Side-chain replacements in a minibinder against a Sphingomonadaceae flavin reductase-like protein

The site on this target, a flavin reductase like domain-containing protein from Sphingomonadaceae, posed a problem of mixed chemistry. A binder had to cover methionine, proline and tyrosine side chains while accommodating the amides, charges and backbone groups among them. All structures described here, and every gain, loss or lack of effect, were computed rather than measured.

Target sequence: MCLSGIDSATFRSVLSSYATGVAVMTCTARDGRTGVMTVNSFASLSLDPPLVLWSIDKACDQMPAFADTDHYAVNILSAEQQDISNRLAMPGEDKLRDIPHEKGAGDAPLLPGCCAQIQCEIAERVEGGDHLILIGRVLATARSERDPLVYHGGGYRALK

Starting binder, 63 residues: SDRDFARRIRAALDAGDRDAARALLEELDEVHPGDQSITAFKNLLENGRAREYLDQFVDYLNR

This is the structural model for those sequences.
Amino acid sequence: MCLSGIDSATFRSVLSSYATGVAVMTCTARDGRTGVMTVNSFASLSLDPPLVLWSIDKACDQMPAFADTDHYAVNILSAEQQDISNRLAMPGEDKLRDIPHEKGAGDAPLLPGCCAQIQCEIAERVEGGDHLILIGRVLATARSERDPLVYHGGGYRALK
Amino acid sequence: SDRDFARRIRAALDAGDRDAARALLEELDEVHPGDQSITAFKNLLENGRAREYLDQFVDYLNR
Repeated sequence: MCLSGIDSATFRSVLSSYATGVAVMTCTARDGRTGVMTVNSFASLSLDPPLVLWSIDKACDQMPAFADTDHYAVNILSAEQQDISNRLAMPGEDKLRDIPHEKGAGDAPLLPGCCAQIQCEIAERVEGGDHLILIGRVLATARSERDPLVYHGGGYRALK
Repeated sequence: SDRDFARRIRAALDAGDRDAARALLEELDEVHPGDQSITAFKNLLENGRAREYLDQFVDYLNR
């Protein structure tokens, strides 16, 4: 049953027409757990102050970690990181146990081999229906020469 | 149902029937277009890593 009057499958199909990058969001919670999730909901927000945002499904098993932290990192994936994208989209505990990484602000994991990375402190958590929007104040940025991983139409695409 | 798909996908992979698993995942993809977890698992299947993540994917479908 579609309670909103918009069919969910149709809506998801339409949304998939919007090509995005792919990011892995990482954090370390106050209790030491890592939060890790592949998303395509990352977006810029503001230049002054420098802000970004993304949203996480409140039902996601990683949500408790992102609810219990002050920082996160945006690991903008490169075209060579499809396997990482797929693996980190799965639920689970200790998702980085076999993936080497460094630590950034707030001990948020920083994945190697990314197209770019952004380190954030959480400025605001905003309710958005079945998702929570995490607005981040940018603390640091890094960029490489690698091509980005692109997601469109339910699949990965390469830049020409 | 998602639980039915989970059971059938596990059975296919336990039997080593990659083609059956792929067909089930294509059906599941039509039910949930654009689902990143389904897309990710389809790719893991094609890369020979599906069994490594099967339990996690079954948990995802049973949410």

A binder loop containing P33 and G34 lay against target A9, R12, S13 and Y151. The binder's third helix ran past target N40, Y151, N86 and M90, and its fourth faced D83, R87, M90 and P91. Each mutant was made from and compared with the parent, the best design at that point. All replacements were in the binder.

Q56P replaced a fourth-helix glutamine that rested on target P91. The predicted effect on binding was negative. Proline kept that contact, but it lacks a backbone NH and may have strained the helix.

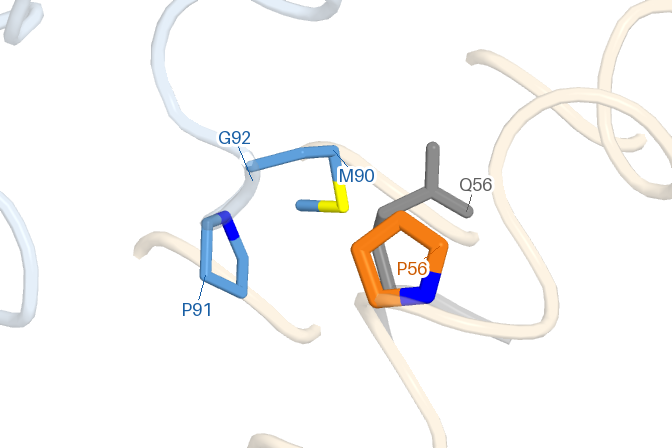
Q56P near target M90, P91 and G92, with the old side chain gray, the new one orange and target residues blue, as in all close-ups. Each close-up shows one of several predicted models, with close polar atoms joined by dashes; a bond that most other predictions lack is treated as absent in the text.

N43R changed a third-helix asparagine that packed against and hydrogen-bonded to target N86. Relative to the parent, it appeared to disfavor complex formation in the model. Arginine reached target Y151 and the G154 backbone, but the N86 hydrogen bond disappeared and the binder shifted. A short amide probably suited this spacing better.

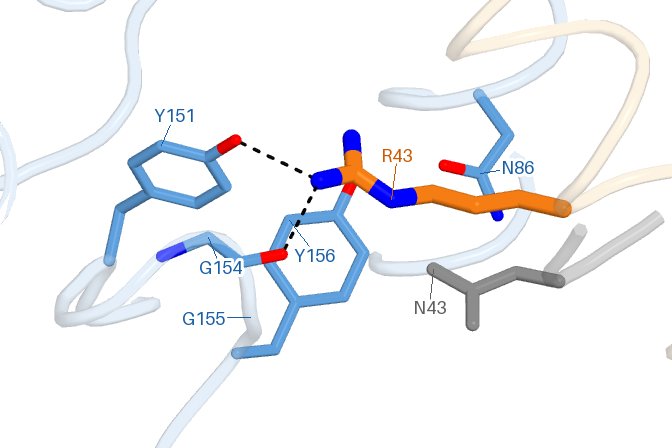
N43R with target N86, Y151, G154 and Y156.

Q36K+N43A altered the same asparagine and a third-helix glutamine lying against target N40 and Y151. The pair lowered predicted affinity. Lysine kept that packing and hydrogen-bonded to N40, while alanine only grazed N86. Losing the N86 bond again was a plausible cause, although the replacements were not separated.

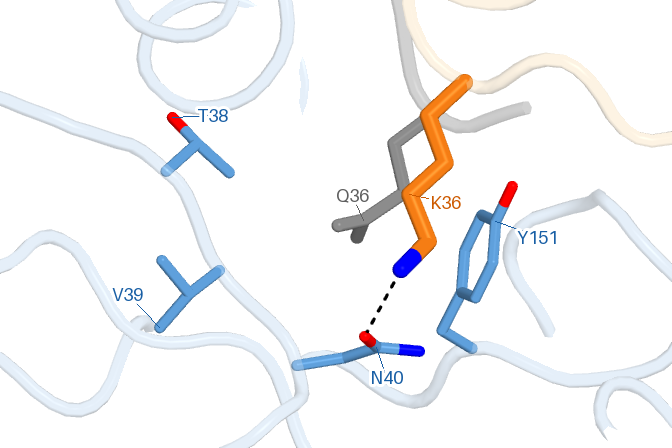
Q36K with target T38, V39, N40 and Y151.

R49K exchanged a fourth-helix arginine that formed a salt bridge with target D83 and lay against the like-charged R87. The computed outcome was a loss. Lysine retained the salt bridge and left R87, so the contacts offered no clear explanation.

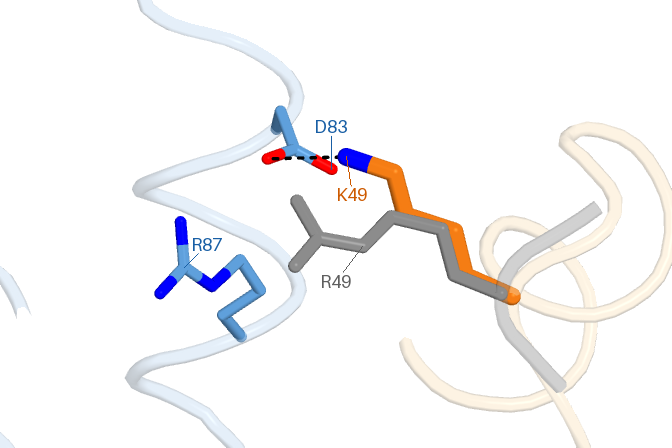
R49K with target D83 and R87.

V31L+F57M changed a second-helix valine that brushed target A9 and a fourth-helix phenylalanine that packed against M90. Predicted binding moved in neither direction. Leucine made no lasting target contact, and methionine still met M90, suggesting that a flexible nonpolar chain could stand in for the ring.

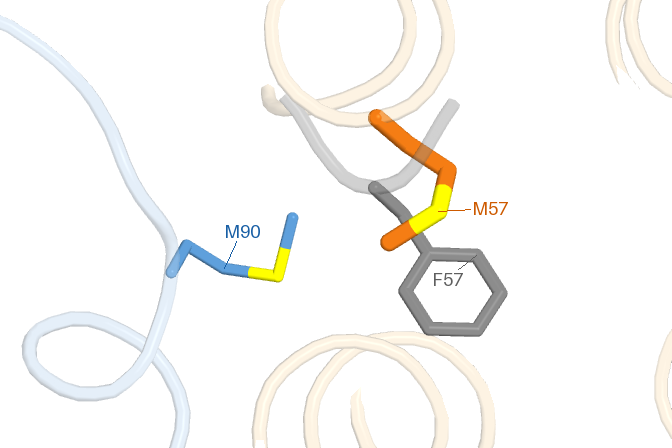
F57M with target M90.

S37V removed a third-helix hydroxyl that hydrogen-bonded to the backbone of target A89. The predicted effect on binding was positive, and this mutant became the parent. Valine packed against target M90, and binder L44 gained contact with R87. Covering the greasy methionine was probably worth more than the serine's hydrogen bond.

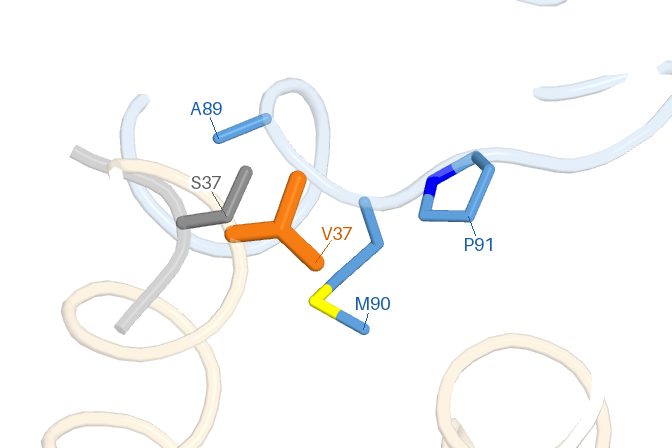
S37V with target A89, M90 and P91.

Q36L+A40G replaced the glutamine, which in this parent hydrogen-bonded to target N40, and a third-helix alanine resting on N86. The pair was predicted to favor complex formation and was carried forward alongside V37. Leucine packed against target T38, V39, N40 and Y151, whereas glycine barely reached N86 and M90. The binder loop also gained contacts with R12, S13 and Y151. A branched hydrocarbon plausibly filled this recess well, but this mutant alone could not apportion the credit.

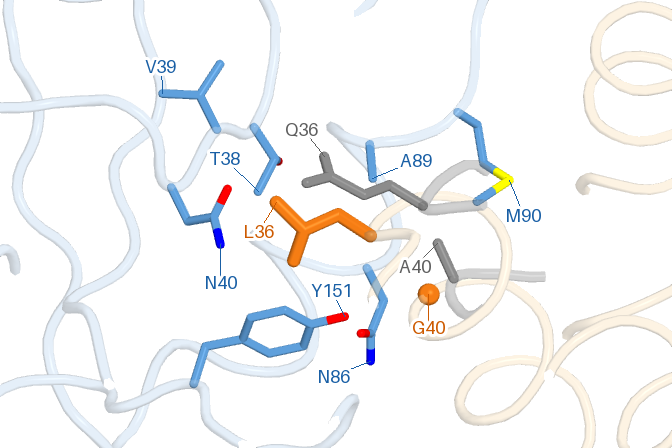
Q36L+A40G with target T38, V39, N40, N86, A89, M90 and Y151.

G34Y+L36Y changed that leucine and the loop glycine whose backbone hydrogen-bonded to target Y151. Modelled affinity fell sharply. Y34 lay against target R12, S13, S16, G153 and G154 without the Y151 bond, Y36 packed only against Y151, and binder P33 lost its hold on R12 and S13. Either ring, or both, may have been too bulky.

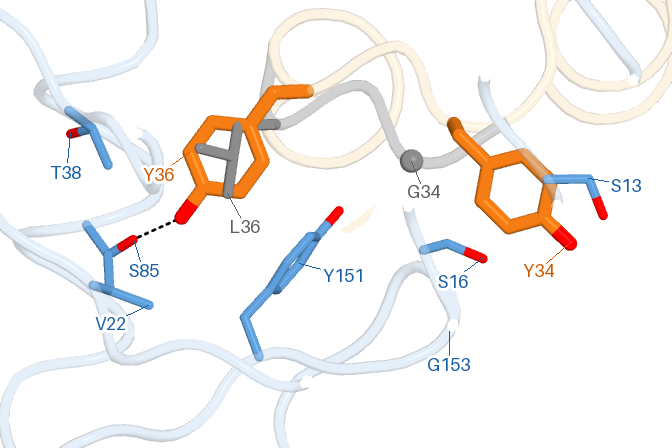
G34Y+L36Y with nearby target residues, including S13, S16, T38 and Y151.

G40A restored alanine where glycine had only skimmed target N86 and M90. The computed outcome was a wash. The methyl group regained N86, while binder P33 lost its backbone bond to R12. Since either small residue served, the earlier gain most likely came from L36.

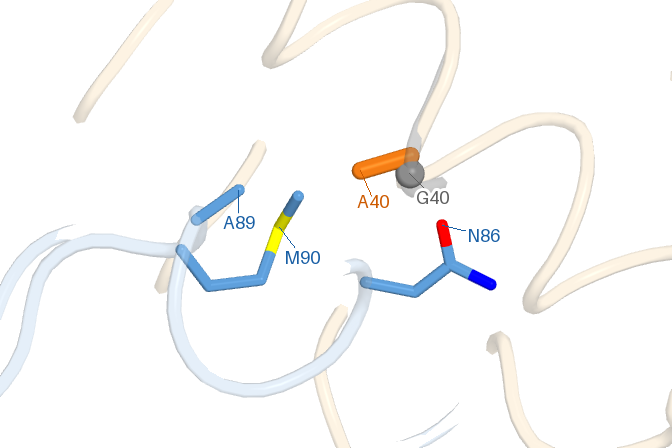
G40A with target N86, A89 and M90.

G34A+L44F altered the glycine bonded to target Y151 and a third-helix leucine that contacted N86 and M90. Predicted binding stayed about level. The backbone of A34 bonded to target R12 instead. Phenylalanine added contact with R87, but binder F41 and Y53 lost M90, so packing seemed to be redistributed rather than increased.

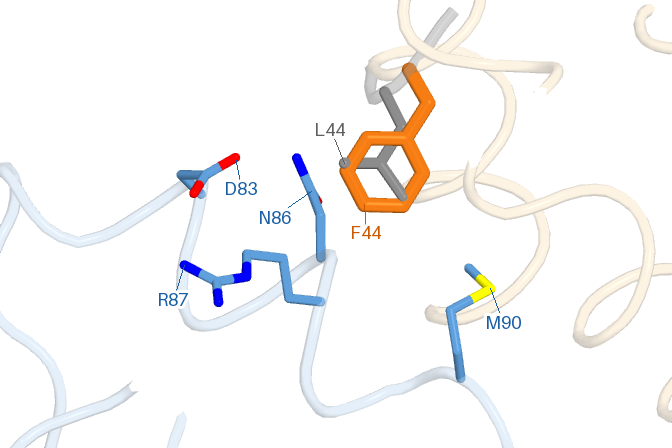
L44F with target D83, N86, R87 and M90.

Y60I replaced a fourth-helix tyrosine lying against target P91. The predicted effect was unfavorable. Isoleucine still touched P91, but it offered no flat aromatic face, which often stacks well on proline.

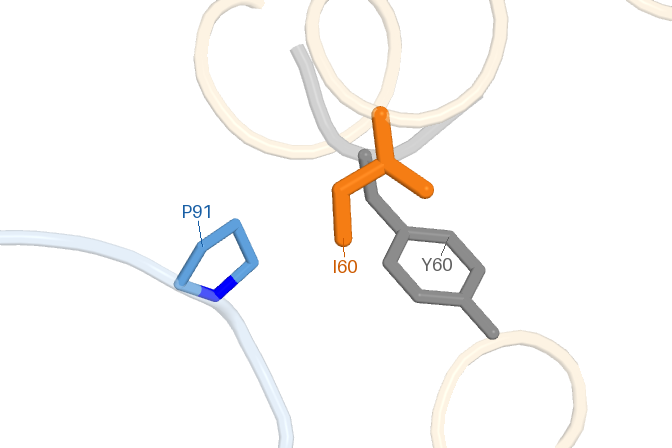
Y60I with target P91.

G34L changed only the loop glycine bonded to target Y151. In the model it strongly disfavored complex formation. Leucine packed against target L15, S16 and Y151, and its backbone bonded to R12. Alanine had made the same switch of partner in a neutral mutant, so bulk in a tight loop was the likelier problem.

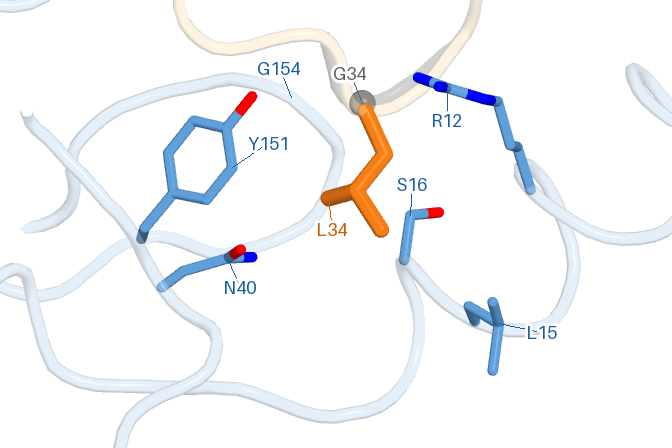
G34L with target R12, L15, S16, N40, Y151 and G154.

T39I+N43S replaced a third-helix threonine, which hydrogen-bonded to target Y151 and the G154 backbone, and the asparagine bonded to N86. Predicted affinity dropped steeply. Isoleucine touched Y151 and G154 but had no hydroxyl to offer, and serine scarcely reached N86 or Y156. The binder's G34 bond to Y151 and F57 contact with M90 also disappeared. Dismantling these polar pairings probably caused the drop, with each replacement's share unknown.

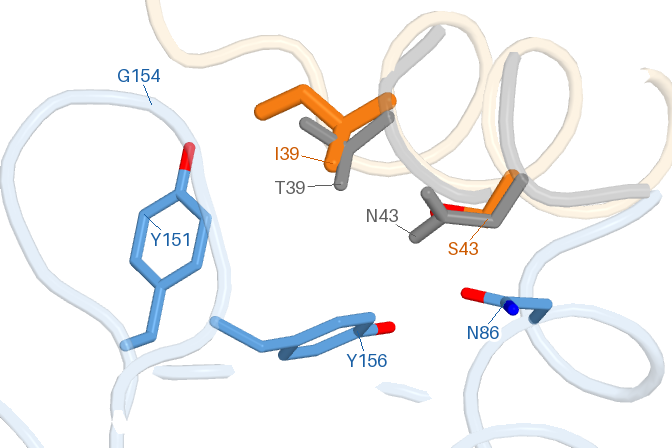
T39I+N43S with target N86, Y151, G154 and Y156.

V31Q+D35N changed the valine near target A9 and a loop aspartate at the fringe of R12 and Y151. The computed outcome was neither gain nor loss, although binder G34 lost its bond to Y151. Both new residues stayed marginal, which probably explained the indifference.

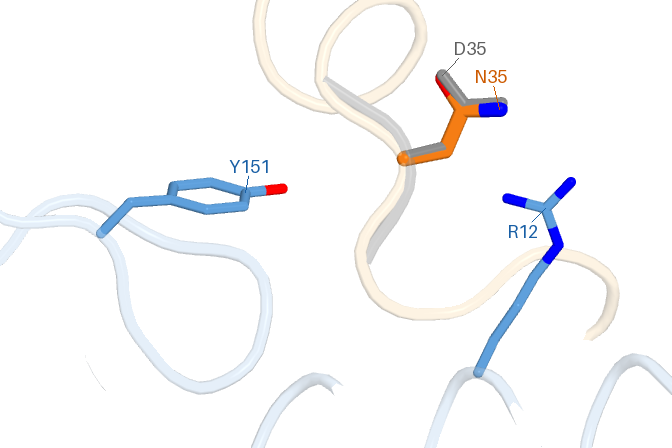
D35N with target R12 and Y151.

Y60F removed the hydroxyl from the tyrosine on target P91. Predicted binding held steady. Phenylalanine kept the contact, although binder P33 lost its bond to R12. Taken with Y60I, this suggested that the ring mattered and the hydroxyl did not.

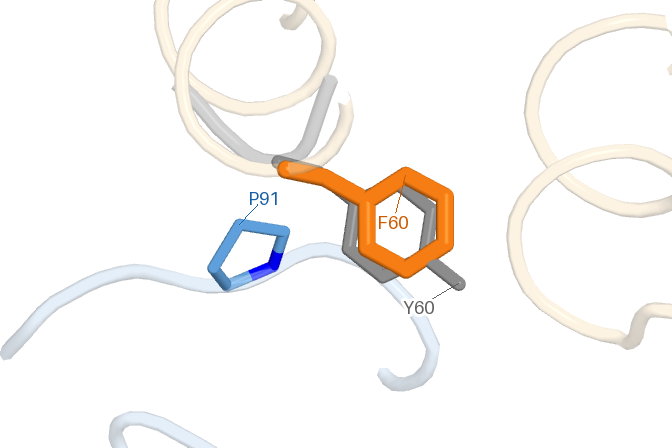
Y60F with target P91.

V31L, now alone, enlarged the valine that brushed target A9. The expected effect on binding was neutral. Leucine remained just as peripheral, and another loss of the bond from binder P33 to target R12 carried no evident cost.

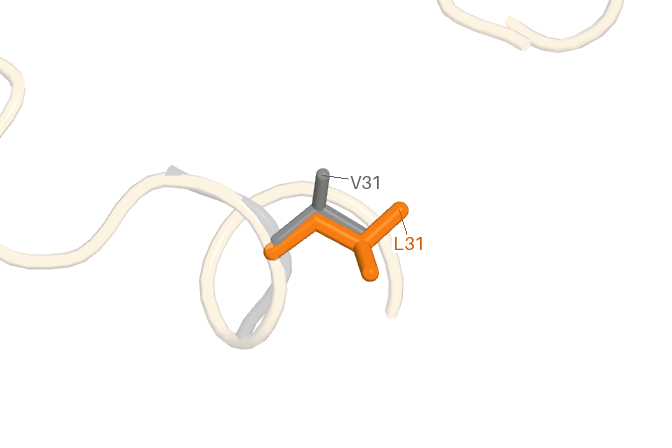
V31L, with no target residue close enough to be drawn.

R49Y replaced the arginine bridging to target D83 beside R87. It seemed to leave modelled complex formation unaffected. Tyrosine made no persistent target contact, and binder G34 lost its bond to Y151. Relief of repulsion from R87 may have offset the missing salt bridge.

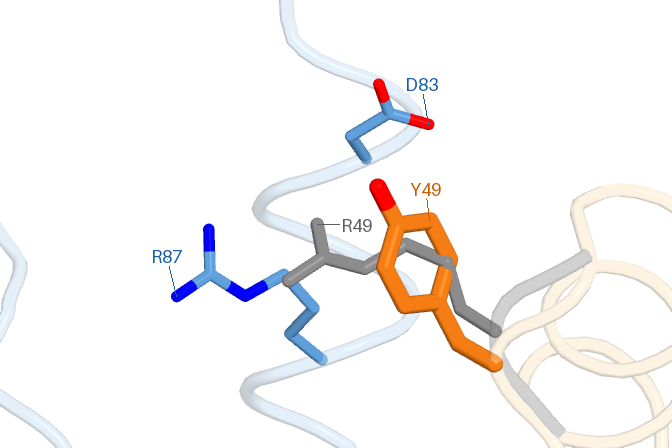
R49Y with target D83 and R87.

V31A shortened the valine next to target A9. Predicted affinity was essentially unchanged. Alanine also grazed A9, consistent with a position that contributed little to the interface.

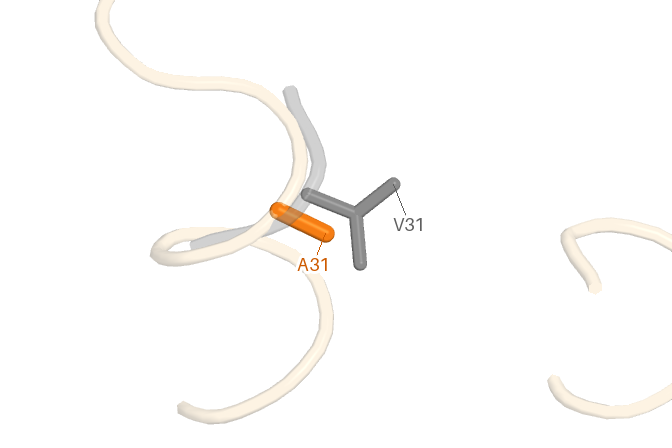
V31A, with no target residue close enough to be drawn.

R49M put an uncharged chain in place of the arginine that contacted target D83 and R87. The computed outcome was a draw. Methionine hardly touched either residue, so the salt bridge again appeared dispensable. Why lysine had fared worse, in an earlier parent, remained unexplained.

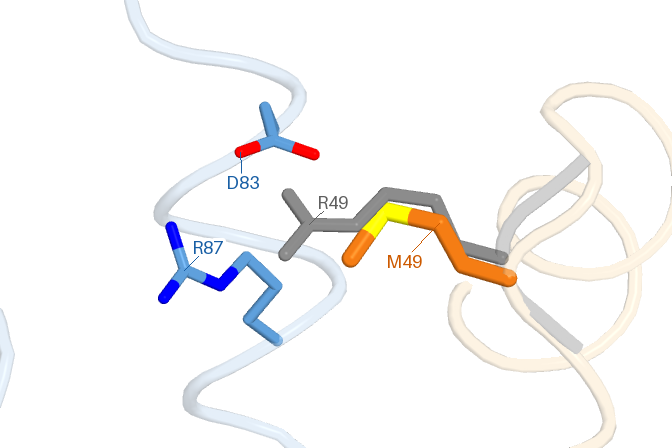
R49M with target D83 and R87.

The best design overall was Q36L+S37V+A40G. It had a confidently modelled interface and was predicted to bind far better than the starting design.

Final binder: SDRDFARRIRAALDAGDRDAARALLEELDEVHPGDLVITGFKNLLENGRAREYLDQFVDYLNR

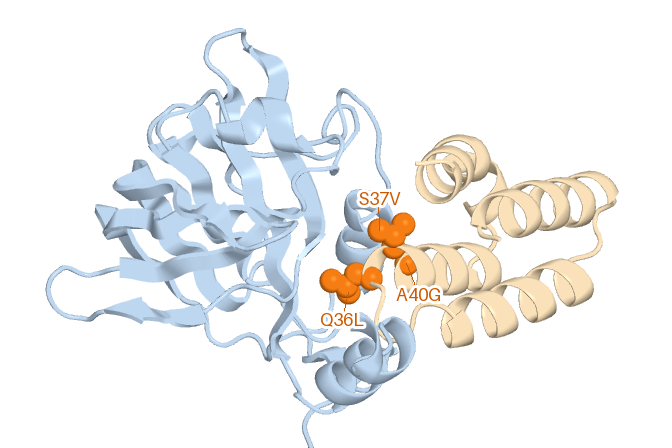
The final complex, with the target pale blue, the binder pale orange and side chains that differ from the start shown as orange spheres.

The predictions favored nonpolar side chains of moderate size early in the binder's third helix: leucine at 36 against target T38, V39, N40 and Y151, and valine at 37 against M90. Binder F41, L44, Y53 and F57 completed the cover over M90, and an aromatic ring at 60 suited P91. They also favored keeping short polar residues at 39 and 43, threonine for target Y151 and G154 and asparagine for N86, although T39 was never varied alone.

Binder position 34 was best kept as glycine or perhaps alanine, and either residue served at 40. Position 31 was permissive, and 49 did not need a charge. The changes to avoid, according to the predictions, were bulk at 34, proline at 56, isoleucine at 60, lysine at 49 and replacements that gave up the hydrogen bond to target N86.